The target is an Fe2OG dioxygenase domain-containing protein from durum wheat (Triticum turgidum subsp. durum).

Target sequence: MAKLLSSASSHELLAPPPAVSLPVVDLSLSHDEVRRAILDAGKELGFFLVVNHGVPEHAVRDMEAVCEEFFCLPVLDVAPFYSDDRRKPNRLFSGTTFNTGGDKYWLDCLRLASTFPVGDSKNHWPDKPQSLREVVETFFLLTRGVGMELLRLLSEGMGLHPDYFDGALSCGDTTISLNHYPRCSDSSLALGLPPHCDRNLITLLLPGVVPGLQVSYKGDWINVEPMPNAFVVNFGLQLELMHQ

Starting minibinder sequence: HKKKLNVKATRAGNRVTVRALIPDPDSLPDARYRLRLVKLEDGGAVVEERTVTKDDFVPDPDSLFLGAYSAPLIEMPFEEFERLGDIGAELEEL

Structure prediction before any mutation:
């Protein structure tokens, strides 16, 4: 039987390391409860799940549909966006990540940039599929609202004015990433609010079902369990230093 | 002592950029490090080697490895990258 004949290599492939449950922040709770939960999670891990965030399920489904449709377009329609130049605001790239366990993941990513308000930014996004610009703009506005609420609650928890980070958000564009995992027929969506100078202050991720999601903790990668309809939230390195 | 690192290869057109991933470079001692790209199936044959410090690792957002930092290893044509097979990275304090 396969279970009785496992080797060290086969055992390692069949039994992934245990996943840690991230703290859960429920935005339907009272202001004080939510603020305390955000501060505690930020100090302990710098990562947490957010539920009851107010982003409608249809906005997420529309983004997933646009993502699937975009990555099925003919190469000639998308080729003008190919670039791994990190200075280009709107770019399409592919990648393979090799983890230390020998697994590899193929990823296609459309990364888009926007100001707030969106203004002319969307005119530089792909115009195919036809609904892409409208769907992405709606998702951006909704998820940015969640990100702003989280940052304001964090500021209050740290004893700062709620708008403490508003100025830093003016330093750059917000990034929106549509990630496609063709081997697994899966996708994930990420929004990165702009850095103070060089780093995102906050990232919100809606992961797919692809196994192997990891976060950094005390210098190591740890496996974490995502939750359906929940954002995985990451505070930037600058925020972690401010807690010390 | 060698530390194994994840490797990220990003393709745009015919060019592939290969970078090593680490979760928290600030946890590393201030030192010089040997960073190597190795072929996993060739007994660790070295493809590229660089001397780096922890400051060479810059934030590199990744949807599977949250909070990632990365440092460059090599750029190459896609056809050459395909011939490498499975690769990994090693970091060793000098």
């Amino acid at each position: 039987m396969a279970k009785l004949l496992s080797s060290a290599s086969s055992h390692e492939l069949l039994a992934p390391p245990p996943a840690v449950s991230l703290p859960v922040v429920d935005l339907s709770l009272s202001h004080d409860e939510v603020r305390r939960a955000i501060l505690d999670a930020g100090k302990e891990l710098g990562f947490f799940l957010v539920v009851n965030h107010g982003v409608p399920e249809h906005a997420v489904r529309d983004m997933e549909a646009v993502c699937e449709e975009f990555f099925c377009l003919p190469v000639l329609d998308v080729a003008p966006f190919y670039s791994d130049d990190r200075r280009k605001p709107n770019r399409l790239f592919s990648g393979t990540t090799f983890n230390t366990g020998g697994d590899k993941y193929w990823l296609d990513c459309l990364r888009l940039a926007s100001t707030f308000p969106v203004g002319d930014s969307k005119n530089h996004w792909p115009d195919k599929p036809q609904s892409l610009r409208e769907v992405v703009e709606t998702f951006f506005l909704l998820t940015r609202g969640v990100g702003m609420e989280l940052l304001r609650l964090l500021s209050e928890g740290m004893g700062l004015h709620p708008d403490y980070f508003d100025g830093a958000l003016s330093c750059g564009d917000t990034t929106i990433s549509l990630n496609h995992y063709p081997r697994c027929s899966d996708s994930s969506l990420a929004l990165g609010l702009p850095p103070h100078c060089d780093r995102n202050l906050i990232t919100l991720l809606l992961p797919g079902v692809v196994p192997g999601l990891q976060v950094s903790y005390k210098g190591d990668w740890i496996n974490v369990e995502p939750m359906p309809n929940a954002f995985v939230v990451n505070f930037g390195l600058q925020l972690e230093l401010m807690h010390q | 002592h060698k530390k194994k690192l994840n490797v990220k290869a990003t393709r745009a057109g015919n060019r592939v950029t290969v970078r090593a991933l680490i979760p928290d470079p600030d946890s590393l001692p201030d030192a010089r490090y040997r960073l190597r790209l190795v072929k996993l199936e060739d007994g660790g044959a070295v493809v590229e080697e660089r001397t780096v410090t922890k400051d060479d690792f810059v934030p590199d957002p990744d949807s599977l490895f949250l909070g990632a930092y990365s440092a460059p290893l090599i750029e190459m044509p896609f056809e050459e990258f395909e011939r490498l097979g499975d690769i990994g990275a090693e970091l060793e304090e000098l």

All structures and binding outcomes here are computational predictions, and none has been measured.

What happens when arginine 19 of the binder changes to tyrosine? The replacement is predicted to be tolerated. Arg19, on the third strand, sits near the like charge of target Arg86, while tyrosine makes no steady contact. Binder Lys8 now approaches Arg86, so one repulsion may simply be traded for another. The starting design remains the baseline.

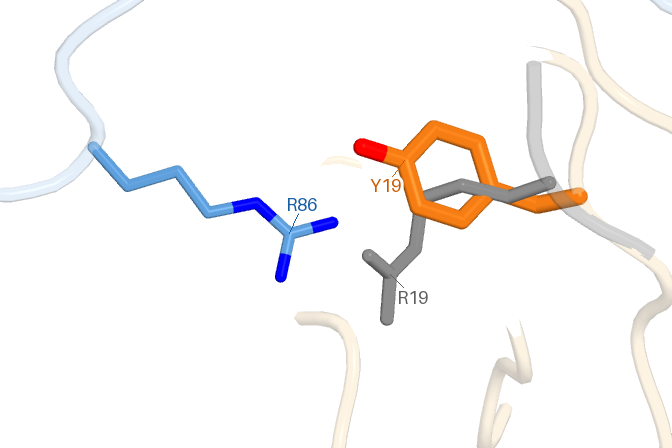
Arginine 19 to tyrosine beside target Arg86, with the old side chain gray, the new one orange and target residues blue. Each close-up shows one of several predicted models, with close polar atoms joined by dashes; the text follows the consensus of the predictions, so the two can differ.

How does the binder fare with glutamate 93 changed to arginine? This mutant is predicted to be advantageous and becomes the baseline. Neither side chain on this C-terminal strand steadily touches the target, so contacts do not explain the gain. The charge reversal might act through the binder's own fold or overall charge.

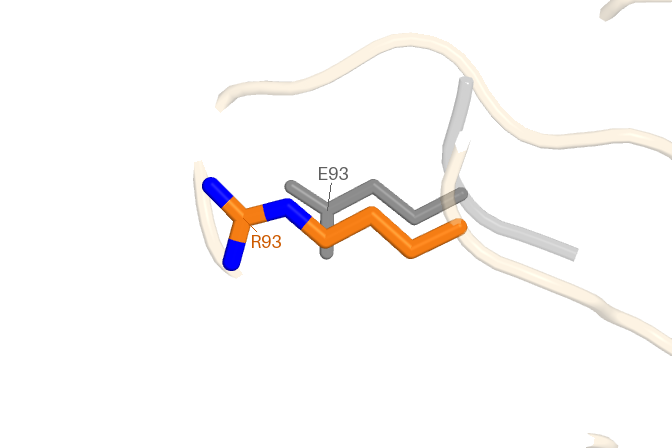
Glutamate 93 to arginine, with no target residue close enough to draw.

What follows from changing binder aspartate 86 to glutamate? The prediction is that this is damaging. Asp86, in a loop, forms a salt bridge with target Lys104. Glutamate keeps the charge but makes no steady contact, and binder Leu66 loses a backbone hydrogen bond to target Ser216. The longer side chain may place its charge poorly. Asp86 stays.

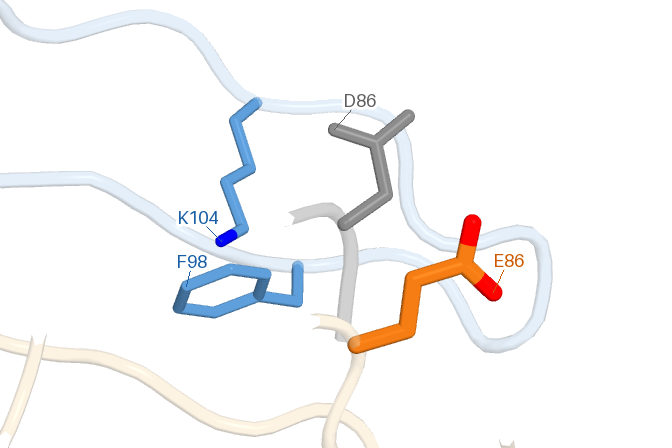
Aspartate 86 to glutamate, with target Phe98 and Lys104.

What does changing binder alanine 9 to lysine do? It is predicted to be severely damaging, and the baseline stands. Ala9, on the second strand, pairs backbone to backbone with target Thr96, whereas the mutant cannot be placed on the target with confidence. A long, charged side chain plausibly crowds the strand pairing, though no reliable structure confirms this.

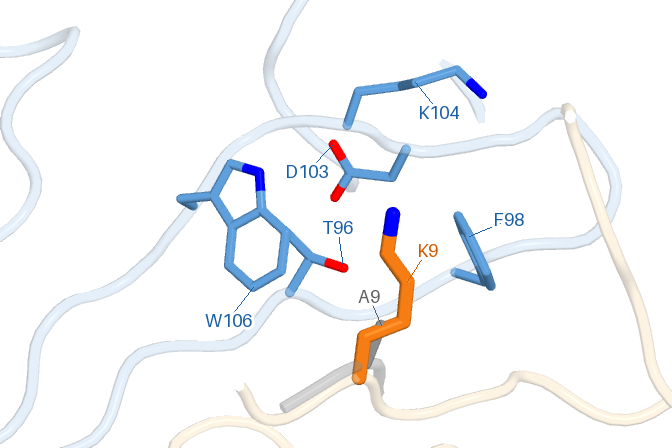
Alanine 9 to lysine, with target Thr96, Phe98, Asp103, Lys104 and Trp106.

How about binder lysine 8 to alanine? An advantageous effect is predicted, and Ala8 joins the baseline. Lys8, on the same strand, rests against target Thr97, while alanine only grazes Thr96 and Thr97. Nearby, binder Leu5 gains a backbone hydrogen bond to target Thr100, and binder Asn6 moves its hydrogen bond from Thr100 to Asn99. A smaller side chain may let the strands settle together better.

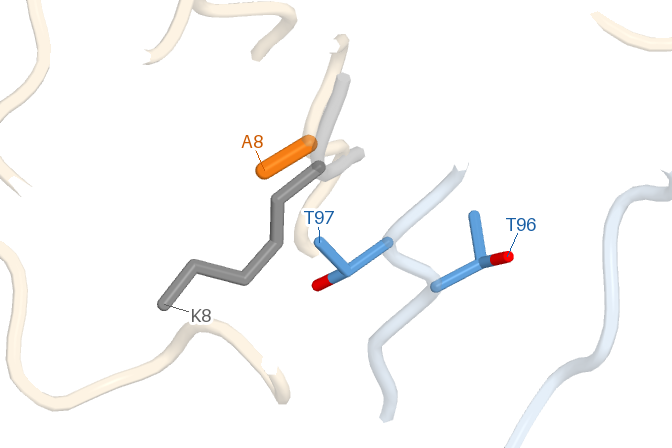
Lysine 8 to alanine, with target Thr96 and Thr97.

What is the effect of binder leucine 64 to alanine? This replacement is predicted to be highly damaging, so Leu64 stays. The loop leucine lies against target Thr97 and Leu107 and hydrogen-bonds to Thr97 through its backbone. Alanine hardly reaches either, and the hydrogen bonds just gained by binder Leu5 and Asn6 disappear. In this baseline, leucine's bulk seems to steady the loop.

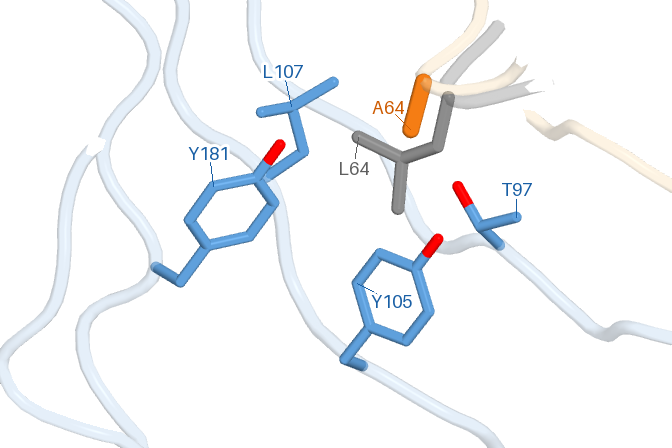
Leucine 64 to alanine, with target Thr97, Tyr105, Leu107 and Tyr181.

What if binder aspartate 62 changes to asparagine? The mutant is predicted to be severely damaging and is dropped. Asp62, in the same loop, forms salt bridges with target Arg86, Arg91 and Arg111 and leans on Phe93. Asparagine loses these and merely brushes target Thr97. Since the two side chains are similar in shape, the negative charge is probably what this arginine cluster needs.

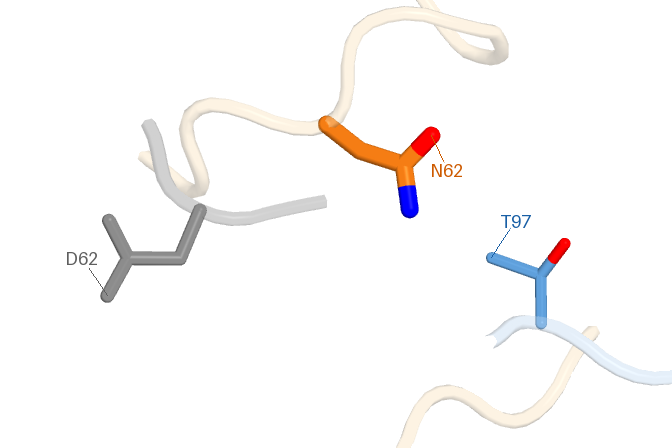
Aspartate 62 to asparagine near target Thr97, with the old binder laid onto the new pose.

How does binder serine 63 to threonine turn out? It is predicted to be strongly damaging, leaving the baseline unchanged. Ser63 only skims target Thr97, and threonine has no steady contact, but neighboring binder Leu64 loses its backbone hydrogen bond to Thr97. Threonine's branch close to the backbone may distort the loop.

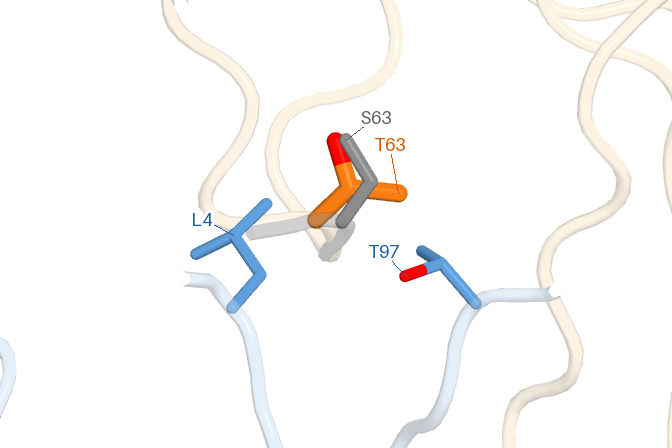
Serine 63 to threonine, with target Leu4 and Thr97.

What comes of changing binder alanine 12 to leucine? Heavy damage is predicted, and Ala12 is kept. Alanine, on the second strand, fits against target Ser83 and Asp84, while leucine contacts Tyr82 and Ser83. Farther along the chain, binder Leu5 and Asn6 lose hydrogen bonds to target Thr100 and Asn99. Despite some new contacts elsewhere, the added bulk appears to shift the strand unfavorably.

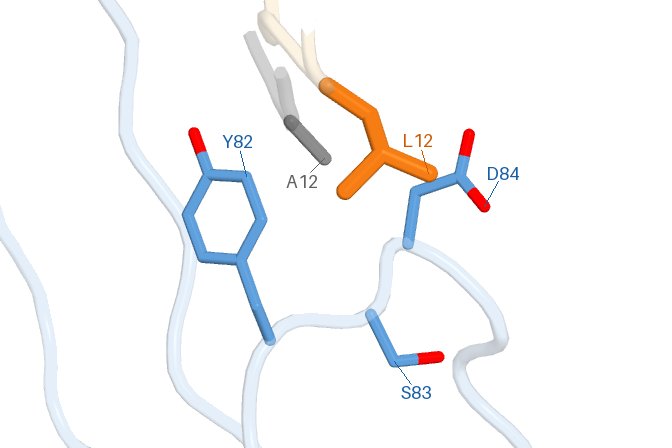
Alanine 12 to leucine, with target Tyr82, Ser83 and Asp84.

What results from binder phenylalanine 65 to asparagine? The replacement is predicted to be advantageous and enters the baseline. This loop phenylalanine lies across target Thr97, Phe98, Gln214 and Trp221. Asparagine keeps the Trp221 contact and hydrogen-bonds to Gln214, and binder Leu64 gains a backbone hydrogen bond to Gln214 too. Satisfying this polar target residue may be worth more than the lost packing.

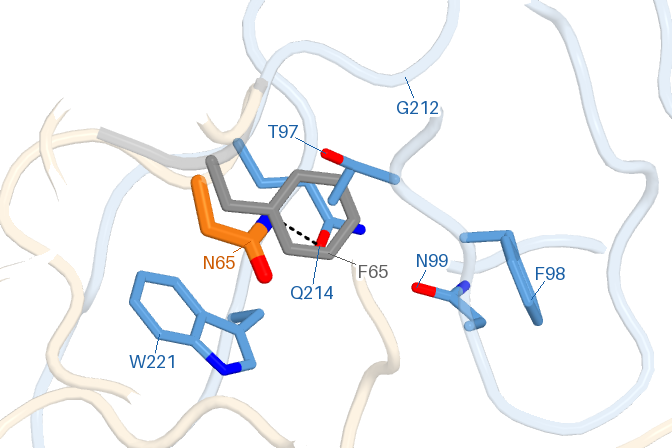
Phenylalanine 65 to asparagine, with target Thr97, Phe98, Asn99, Gly212, Gln214 and Trp221.

What does binder arginine 11 to lysine do? The mutant is predicted to be tolerated, with no gain to carry forward. Both residues pair with the backbone of target Ser94 and rest on Trp106, and lysine adds some packing against Ser94. Either long, positive side chain seems to suit this strand position.

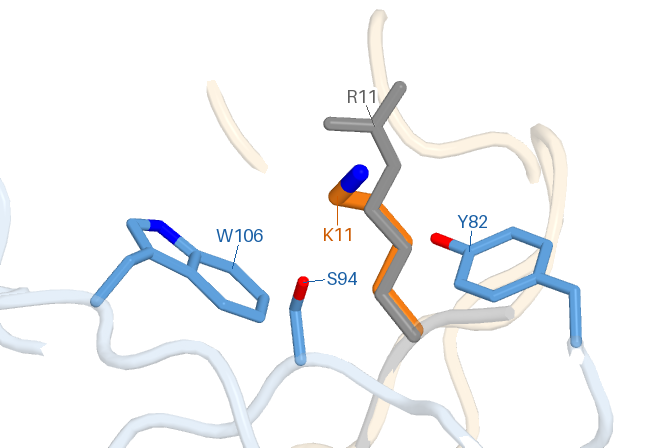
Arginine 11 to lysine, with target Tyr82, Ser94 and Trp106.

How does binder leucine 64 to alanine fare with Asn65 present? Here it is predicted to be tolerated, though the baseline keeps Leu64. Alanine gives up the contact with target Leu107 and the backbone bond to Gln214, but retains both packing and a backbone hydrogen bond with Thr97. Asn65 may steady the loop enough to make leucine dispensable, a reminder that a replacement's effect depends on its neighbors.

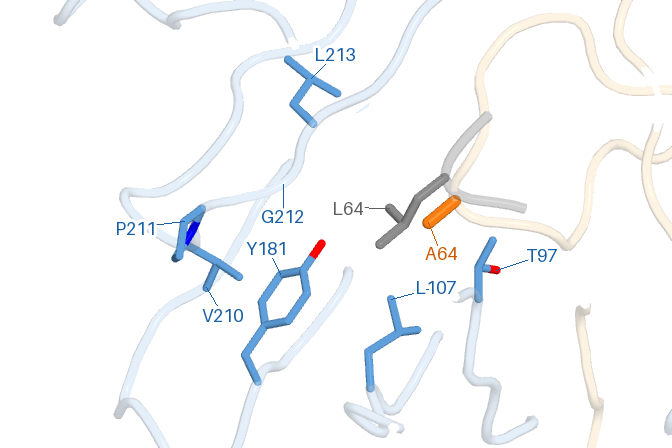
Leucine 64 to alanine, with target Thr97, Leu107, Tyr181 and Val210 through Leu213.

What happens with binder leucine 40 to valine? Predicted binding hardly changes, so the replacement is tolerated but not adopted. Leu40, in a loop, sits against target Thr100, while the shorter valine just brushes Thr100 and Gly101. Binder Leu5 and Ala89 lose backbone hydrogen bonds to Thr100, perhaps offset by new packing from binder Phe81 and Asp86.

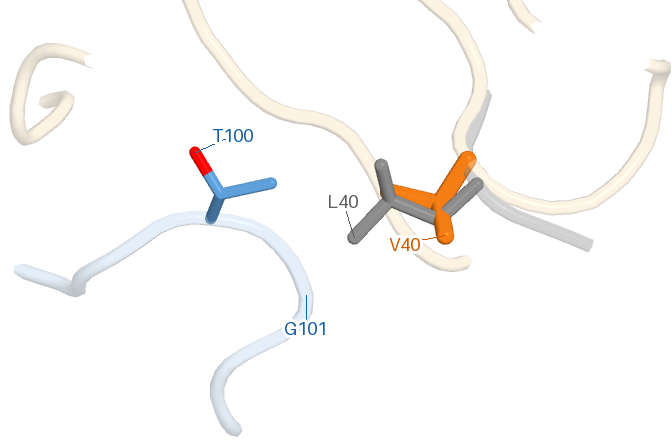
Leucine 40 to valine, with target Thr100 and Gly101.

What about binder serine 27 to asparagine? It is predicted to be tolerated, and the baseline stays put. Neither residue at this loop position has a steady contact with the target, which fits the neutral result.

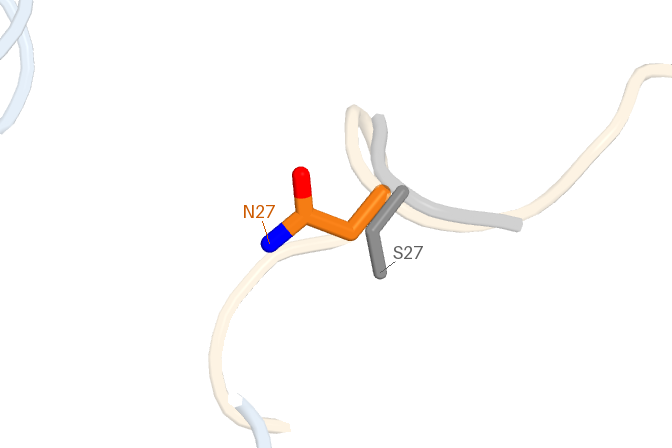
Serine 27 to asparagine, with no target residue near enough to show.

What is the effect of binder aspartate 86 to leucine? The prediction is a tolerated replacement, and Asp86 remains. In this baseline aspartate scarcely reaches target Lys104, and leucine only skims Gly101 and Gly102. With the earlier salt bridge already gone, there seems to be little to lose, unlike when glutamate was tried.

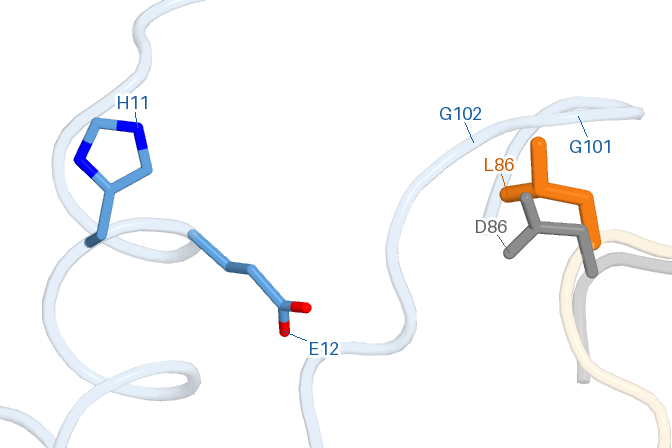
Aspartate 86 to leucine, with target His11, Glu12, Gly101 and Gly102.

How does binder asparagine 65 to tyrosine compare? This mutant is predicted to be tolerated and does not displace the baseline. Like asparagine, tyrosine hydrogen-bonds to target Gln214 and contacts Trp221. It adds packing on Thr97 and a hydrogen bond to Asn99, while binder Asn6 loses its contacts with Gln214 and Trp221. A ring evidently fits here, which suggests that phenylalanine's shortcoming is its lack of a hydrogen-bonding group.

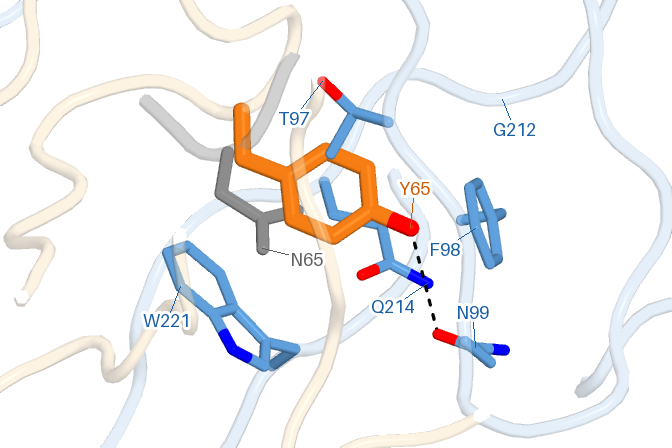
Asparagine 65 to tyrosine, with target Thr97, Phe98, Asn99, Gly212, Gln214 and Trp221.

The best design carries glutamate 93 to arginine, lysine 8 to alanine and phenylalanine 65 to asparagine. It is predicted to bind far better than the starting design, with a confidently modelled interface.

Final sequence: HKKKLNVAATRAGNRVTVRALIPDPDSLPDARYRLRLVKLEDGGAVVEERTVTKDDFVPDPDSLNLGAYSAPLIEMPFEEFERLGDIGAELERL

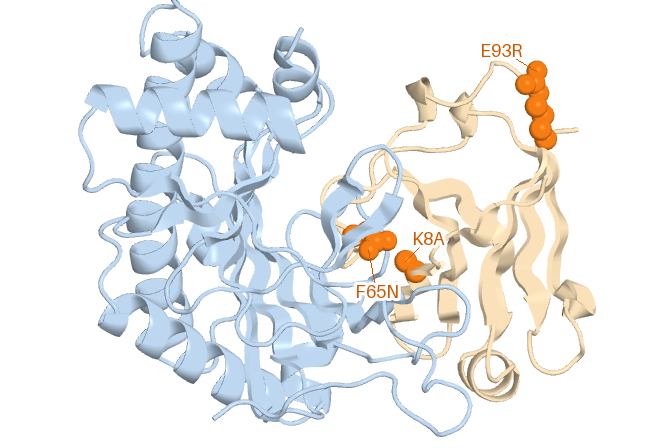
The final complex, with the target pale blue, the binder pale orange and the side chains that differ from the start as orange spheres.

The predictions favor a binder that holds this target with a strand and a loop. In the strand, binder Val7, Ala9 and Arg11 pair with the backbone of target Phe98, Thr96 and Ser94. Small side chains are preferred at binder positions 8, 9 and 12, while arginine or lysine serves at 11.

In the loop, the predictions favor a negative charge at binder position 62 for target Arg86, Arg91 and Arg111, serine at 63, and a hydrogen-bonding side chain at 65 for target Gln214. Leucine is the safer choice at 64, especially beside Phe65. Binder Leu66, never varied, sits among the hydrophobic target residues Phe47, Leu205, Leu213 and Val215.

Elsewhere on the binder, arginine is favored over glutamate at 93 for no visible reason, and positions 19, 27 and 40 accept the replacements tried. The predictions argue against bulk in the pairing strand at 8, 9 and 12, neutralizing Asp62, threonine at 63, and glutamate at 86 when aspartate there forms a salt bridge with target Lys104.